Scientist: The target is 6,7-dimethyl-8-ribityllumazine synthase from Bacteroidota: MATALKNLNDYNKANFADVSDKKVGIVVAEWHNEITDVLCTGAIDTLLKHGIKKENIFRNTVPGSFELTLGAQFLALQPEIDAVICIGVVIKGDTKHDDYINHAVANGLTNVALKFNKPVAFGLVTTNNLEQALDRAGGKHGNKGVEAAAAVIGMLSF

The starting design is a minibinder of 63 residues: MRFEFENKFGESFSLFVDIPEDFTEDSFNFLVNAADGAGALVSDNFDPEEIRESVRRQLEAAQ

Computed backbone of the complex, before any changes:
Amino acid sequence: MATALKNLNDYNKANFADVSDKKVGIVVAEWHNEITDVLCTGAIDTLLKHGIKKENIFRNTVPGSFELTLGAQFLALQPEIDAVICIGVVIKGDTKHDDYINHAVANGLTNVALKFNKPVAFGLVTTNNLEQALDRAGGKHGNKGVEAAAAVIGMLSF
Amino acid sequence: MRFEFENKFGESFSLFVDIPEDFTEDSFNFLVNAADGAGALVSDNFDPEEIRESVRRQLEAAQ
Repeated sequence: MATALKNLNDYNKANFADVSDKKVGIVVAEWHNEITDVLCTGAIDTLLKHGIKKENIFRNTVPGSFELTLGAQFLALQPEIDAVICIGVVIKGDTKHDDYINHAVANGLTNVALKFNKPVAFGLVTTNNLEQALDRAGGKHGNKGVEAAAAVIGMLSF
Repeated sequence: MRFEFENKFGESFSLFVDIPEDFTEDSFNFLVNAADGAGALVSDNFDPEEIRESVRRQLEAAQ
């Protein structure tokens, strides 16, 4: 984890292409929006810091993480959208289908990325409880939305 | 195509991916990024560089 993040951060800081003309779609799950809003803010702030213009960031919502694949597909279908960020939370024990949701979303988003030949990054948090999810959304040592935005910026530089 | 990943702690996940006919270096990078994201949903114990190499090996084995 740390070694890969260190290498990615060094690459992104030293070798970022100009991405100021890129358009990024963000699909955000409303389920546990107290967490997903923080993740989304981290993602948007990261895109802005790297030169993506506010008018080129498009935010759509879906009810929950299960719907992220369809939301991502709607964005990826649009020719003007260059990349997609997906933001959601799964807390184990909320339903008996938590592992199914993670599997379905991972497969769906992967296939959207390859089908439309566009970056699709995962800003999803899966934890055992709400406290752990808050630590990964608002904690000073990690924001999955920031990481997803950084991944998109890196892939747009290819 | 079915991709399978396992770490040294016995944790595992699979991806079922429709490989496009025009598979490019961008396709590879998007797939690796998605596999890394999928692994993170399972646990913090998947090494991104090992996932990248595993994707490469599985693509080569399928040829």

How does it sit on the target?

Colleague: All structures and binding effects here are computed, not measured. On the binder's second strand, L15 rests against target A106 and N107, and V17 against target T110 and L114. Binder F16 makes backbone hydrogen bonds to target N107 and N111, as does the loop residue D18 to N111.

Along the binder's first helix, N29 meets target F158, F30 lies against N117, K118, P119 and M155, and L31 touches L114. Binder N33 hydrogen-bonds to the target's V120 backbone, while A34 contacts target T110 and F122, and L41 reaches N102, F122 and L124. Binder D44 forms a salt bridge with target R136.

Scientist: With that as our reference, is G37L a gain-of-affinity mutation?

Colleague: No, predicted affinity drops sharply. G37, in the first helix, only grazes target F122. With leucine there is no reliable bound arrangement, so the contacts cannot tell us why.

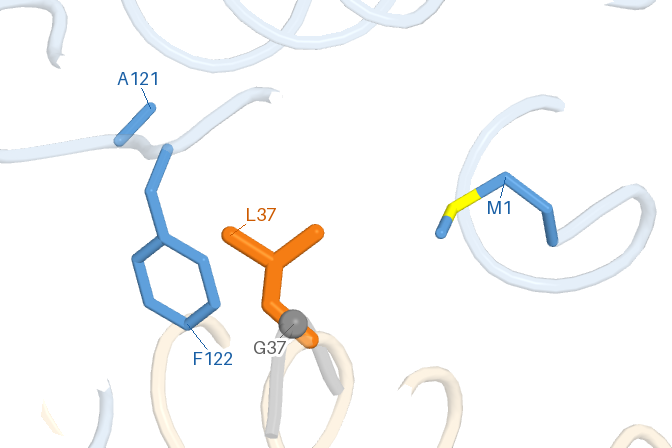
G37L is shown near target M1, A121 and F122, with the old residue gray, the new one orange and the target blue. The close-ups each come from a single predicted structure, whose polar contacts are dashed; the discussion ignores those that don't recur across predictions.

Scientist: True or false: a variant with L15Y, S27T and G37K binds about as well as the reference?

Colleague: False; it is predicted to bind far worse, and cannot be placed with confidence. It alters the strand's contact with target A106 and N107, plus light helix contacts with L114, N117 and F122. No single mutation can be blamed.

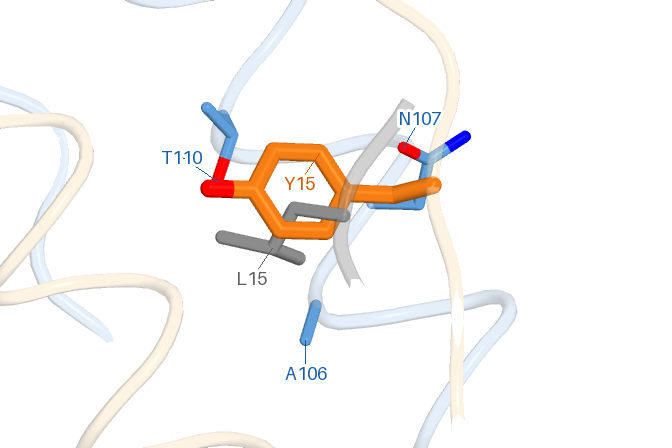
L15Y is shown beside target A106, N107 and T110.

Scientist: Is F16Q likely to strengthen binding?

Colleague: No, it is predicted to be neutral, so the reference stays. Glutamine keeps the strand's hydrogen bonds to target N107 and N111, which use the backbone and need no aromatic ring.

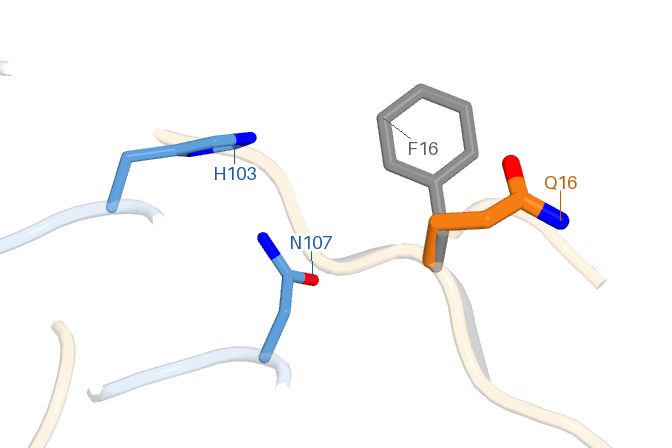
F16Q is shown with target H103 and N107.

Scientist: Does N29F strengthen binding?

Colleague: No, modelled binding gets weaker. The ring keeps this helix position against target F158 and adds A4, but binder N33 loses its hydrogen bond to target V120. That loss may outweigh the extra packing.

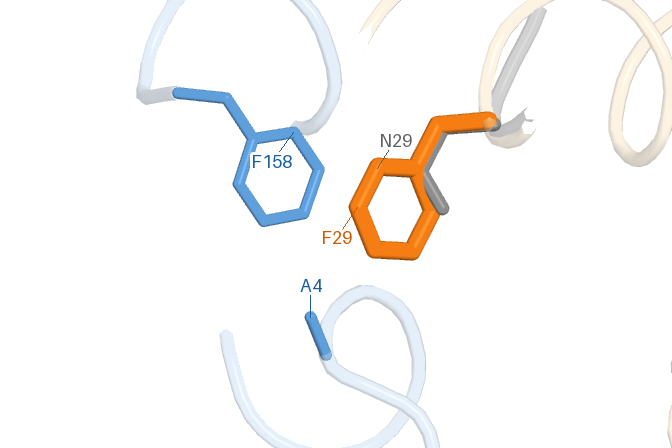
N29F appears beside target A4 and F158.

Scientist: What consequence does F16V have?

Colleague: Essentially none for predicted binding. The backbone bonds persist. Binder S14 gains a backbone bond to target H103 and V17 now touches target N111, while L41 leaves target F122. Contacts shift without a net benefit.

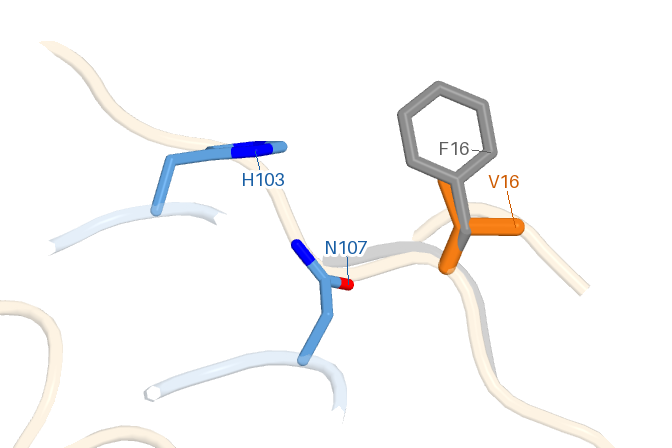
F16V appears with target H103 and N107.

Scientist: Does P20A bring a gain in affinity?

Colleague: No, computed affinity falls greatly, with no dependable pose. This loop proline only brushes target L114, but its ring restricts the backbone, so it may hold the loop between strand and helix in shape.

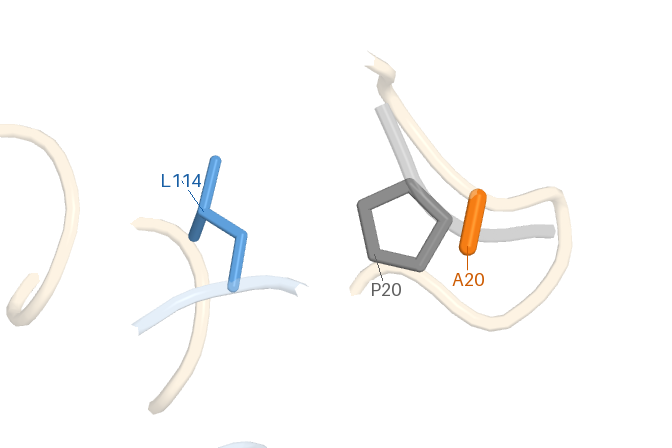
P20A is drawn next to target L114.

Scientist: Suppose I claim that V17S and the reference bind about equally.

Colleague: False; the variant is expected to bind much worse and has no convincing placement. Valine covers target T110 and L114 and suits a strand. Small, polar serine probably sacrifices both advantages.

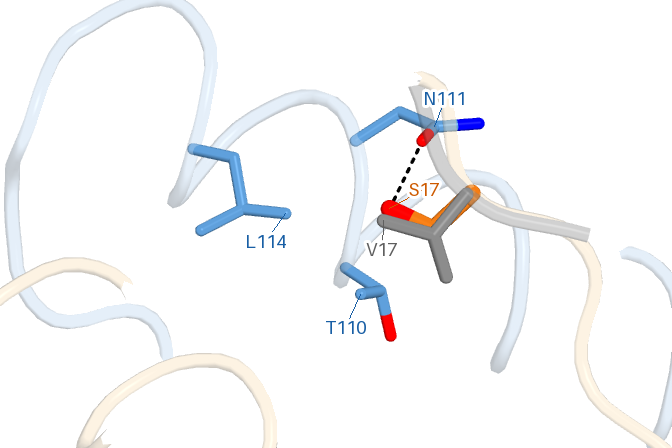
V17S is drawn with target T110, N111 and L114.

Scientist: Is L41H likely to strengthen binding?

Colleague: No, the prediction is far weaker binding, with an uncertain pose. Leucine sits against target N102, F122 and L124, and histidine's polar ring may be a poor match for that largely hydrophobic patch.

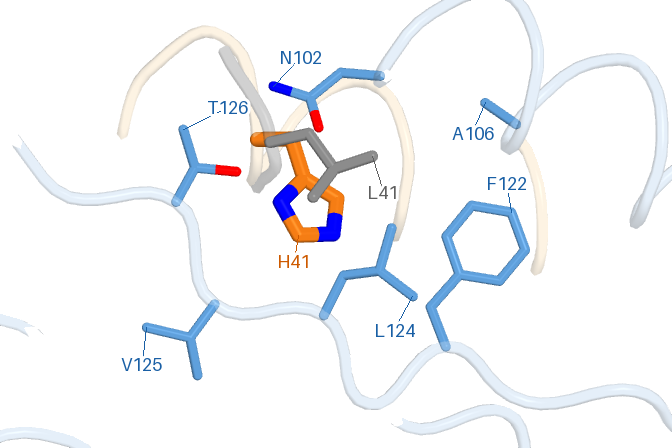
L41H is shown among target N102, F122, L124 and their neighbors.

Scientist: Does N29W strengthen binding?

Colleague: No, predicted binding weakens. Tryptophan contacts target F158 just as asparagine does, so the contacts leave this unexplained. Since phenylalanine also does worse, the position may disfavor bulky aromatics.

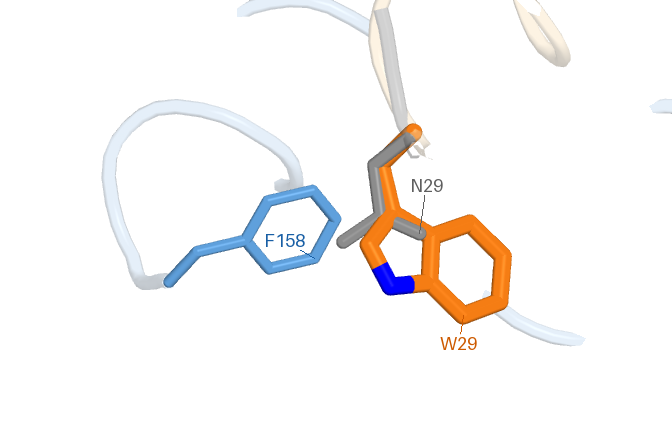
N29W is shown beside target F158.

Scientist: What follows from combining D18E, I19F and A34F?

Colleague: Computed binding becomes much weaker, and no trustworthy complex emerges. In the reference, D18 bonds to target N111, its loop neighbor I19 has no lasting target contact, and A34 fits against target T110 and F122. A ring replacing that alanine might crowd the interface, but its effect is not isolated.

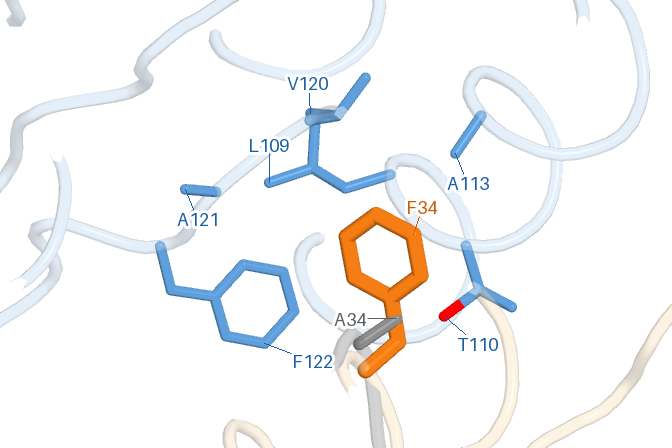
A34F appears with target residues including T110, A113 and F122.

Scientist: Do P20L, F30E and L31T together increase affinity?

Colleague: No, they greatly reduce predicted affinity and leave the pose unresolved. The loop loses its proline, a charge replaces the ring against target P119 and M155, and a smaller, polar residue replaces the leucine against target L114. Any of these could contribute.

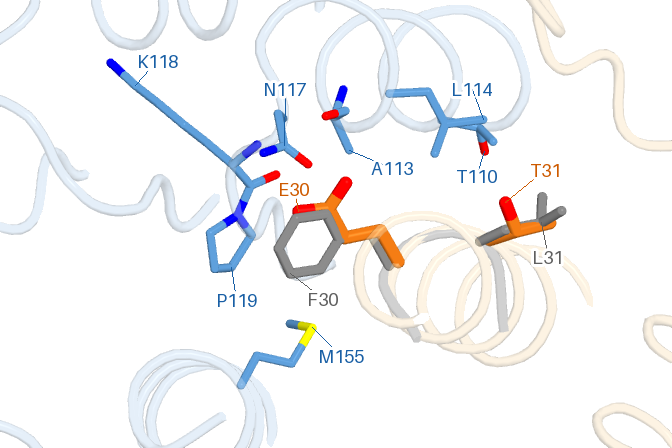
F30E and L31T are laid onto the earlier design's pose, near target L114, N117, K118, P119 and M155.

Scientist: True or false: F30I and the reference bind about equally?

Colleague: False; the variant is predicted to bind better and becomes the reference. Isoleucine keeps target N117 and K118, and trades P119 and M155 for A113 and L114. A compact, branched hydrophobic side chain seems to fit better against the target helix.

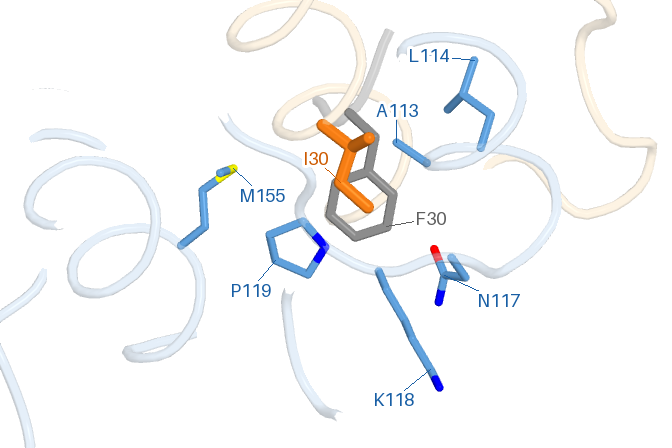
F30I is shown with target A113, L114, N117, K118, P119 and M155.

Scientist: Is E25D likely to strengthen binding?

Colleague: No, it is modelled as neutral, and E25 stays. Neither acid makes a persistent target contact from this spot in the first helix, so side-chain length probably matters little.

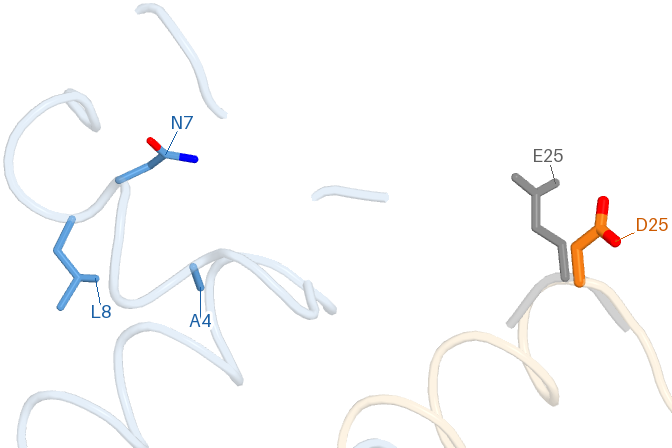
E25D is drawn with target A4, N7 and L8.

Scientist: Does N33F strengthen binding?

Colleague: Yes, predicted binding strengthens, and it joins F30I in the reference. The hydrogen bond to target V120 goes, but the ring keeps M155 and packs against P119, V120, A121, A151 and V152. Burying this nonpolar surface plausibly more than repays the bond. Elsewhere, binder P48 gains target A2, while binder V17, I30 and A34 lose target T110, L114 and F122, respectively.

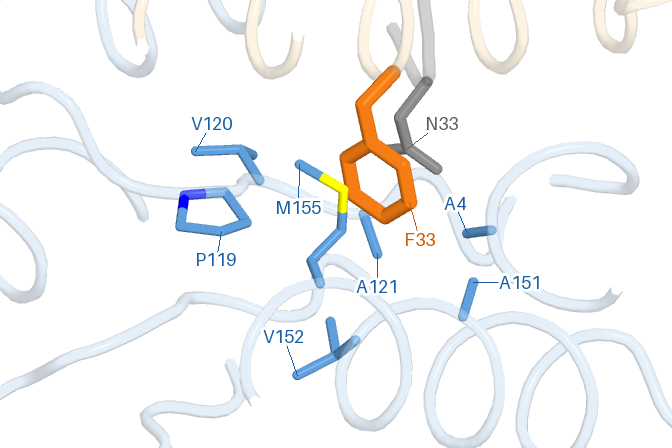
N33F appears among target P119, V120, A121, A151, V152 and M155.

Scientist: What consequence does D36H have?

Colleague: Expected binding is about unchanged, so the reference stands. Aspartate at this helix position just skims target M1 and T3, and histidine makes no stable contact. Binder P48 also lets go of target A2, apparently at little cost.

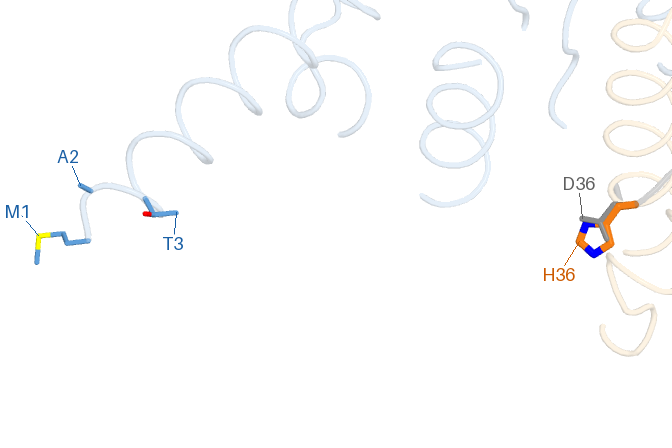
D36H appears near target M1, A2 and T3.

Scientist: Is F16D with D36H and G37Q a gain-of-affinity combination?

Colleague: Yes, computed affinity improves, and all three enter the reference. D16 keeps the backbone bonds and H36 has no regular partner. Where glycine hardly reaches target F122, Q37 lies against A121 and F122 and hydrogen-bonds to the V120 and F122 backbone. Binder I30 regains target L114, while F33 loses target P119, V120 and V152.

Q37 is the plausible contributor, since its amide can both donate and accept hydrogen bonds along a target strand, unlike leucine or lysine side chains. But it is never tested alone, and those other residues sit in an earlier background.

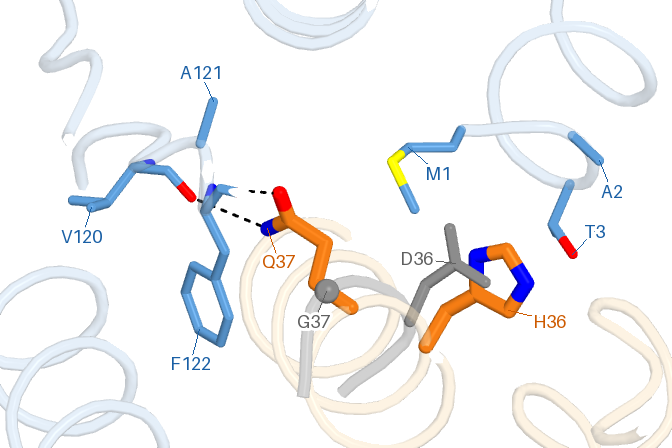
G37Q and D36H are shown with target M1, A2, T3, V120, A121 and F122.

Scientist: True or false: L41Y and the reference bind about equally?

Colleague: True, according to the prediction, so L41 stays. Tyrosine keeps target N102 and L124, adds F122, and hydrogen-bonds to the F122 and L124 backbone. Binder S27 gains a bond to target N117, while L15 loses target A106. The new bonds may only offset the cost of taking polar groups out of water.

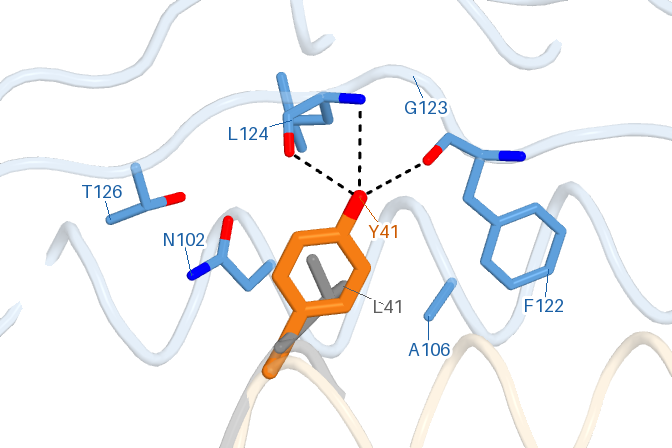
L41Y is drawn with target residues including N102, F122 and L124.

Scientist: Which design is best overall?

Colleague: The one carrying F16D, F30I, N33F, D36H and G37Q. It is predicted to bind far better than the start, with a confidently modelled interface: MRFEFENKFGESFSLDVDIPEDFTEDSFNILVFAAHQAGALVSDNFDPEEIRESVRRQLEAAQ

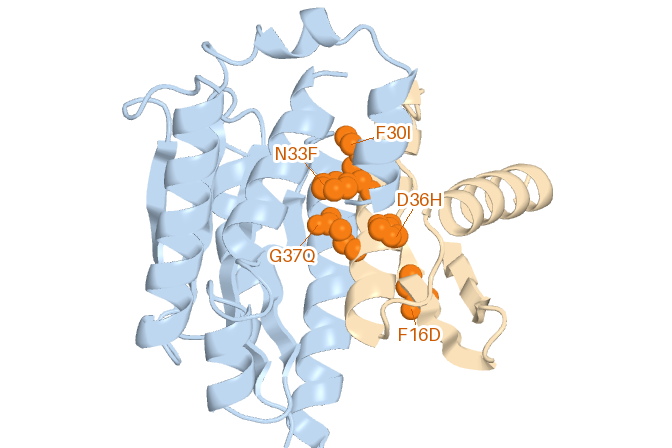
The whole final complex shows the target in pale blue and the binder in pale orange, with side chains that differ from the start as orange spheres.

Scientist: What does this target want from a binder?

Colleague: The predictions favor a strand and a helix working together. The binder's strand and adjoining loop supply backbone hydrogen bonds from positions 16 and 18, with varied side chains tolerated at 16, a hydrophobic valine at 17 and proline at 20. On the helix, they favor isoleucine at 30 against target A113 and L114, phenylalanine at 33 against A121, A151 and M155, and probably glutamine at 37 to bond with the target's backbone. Position 41 takes leucine or tyrosine.

They argue against serine at 17, alanine at 20, large aromatics at 29, leucine at 37 and histidine at 41. Keeping binder L15, L31 and A34 is prudent, though the evidence against changing them comes only from combined mutations.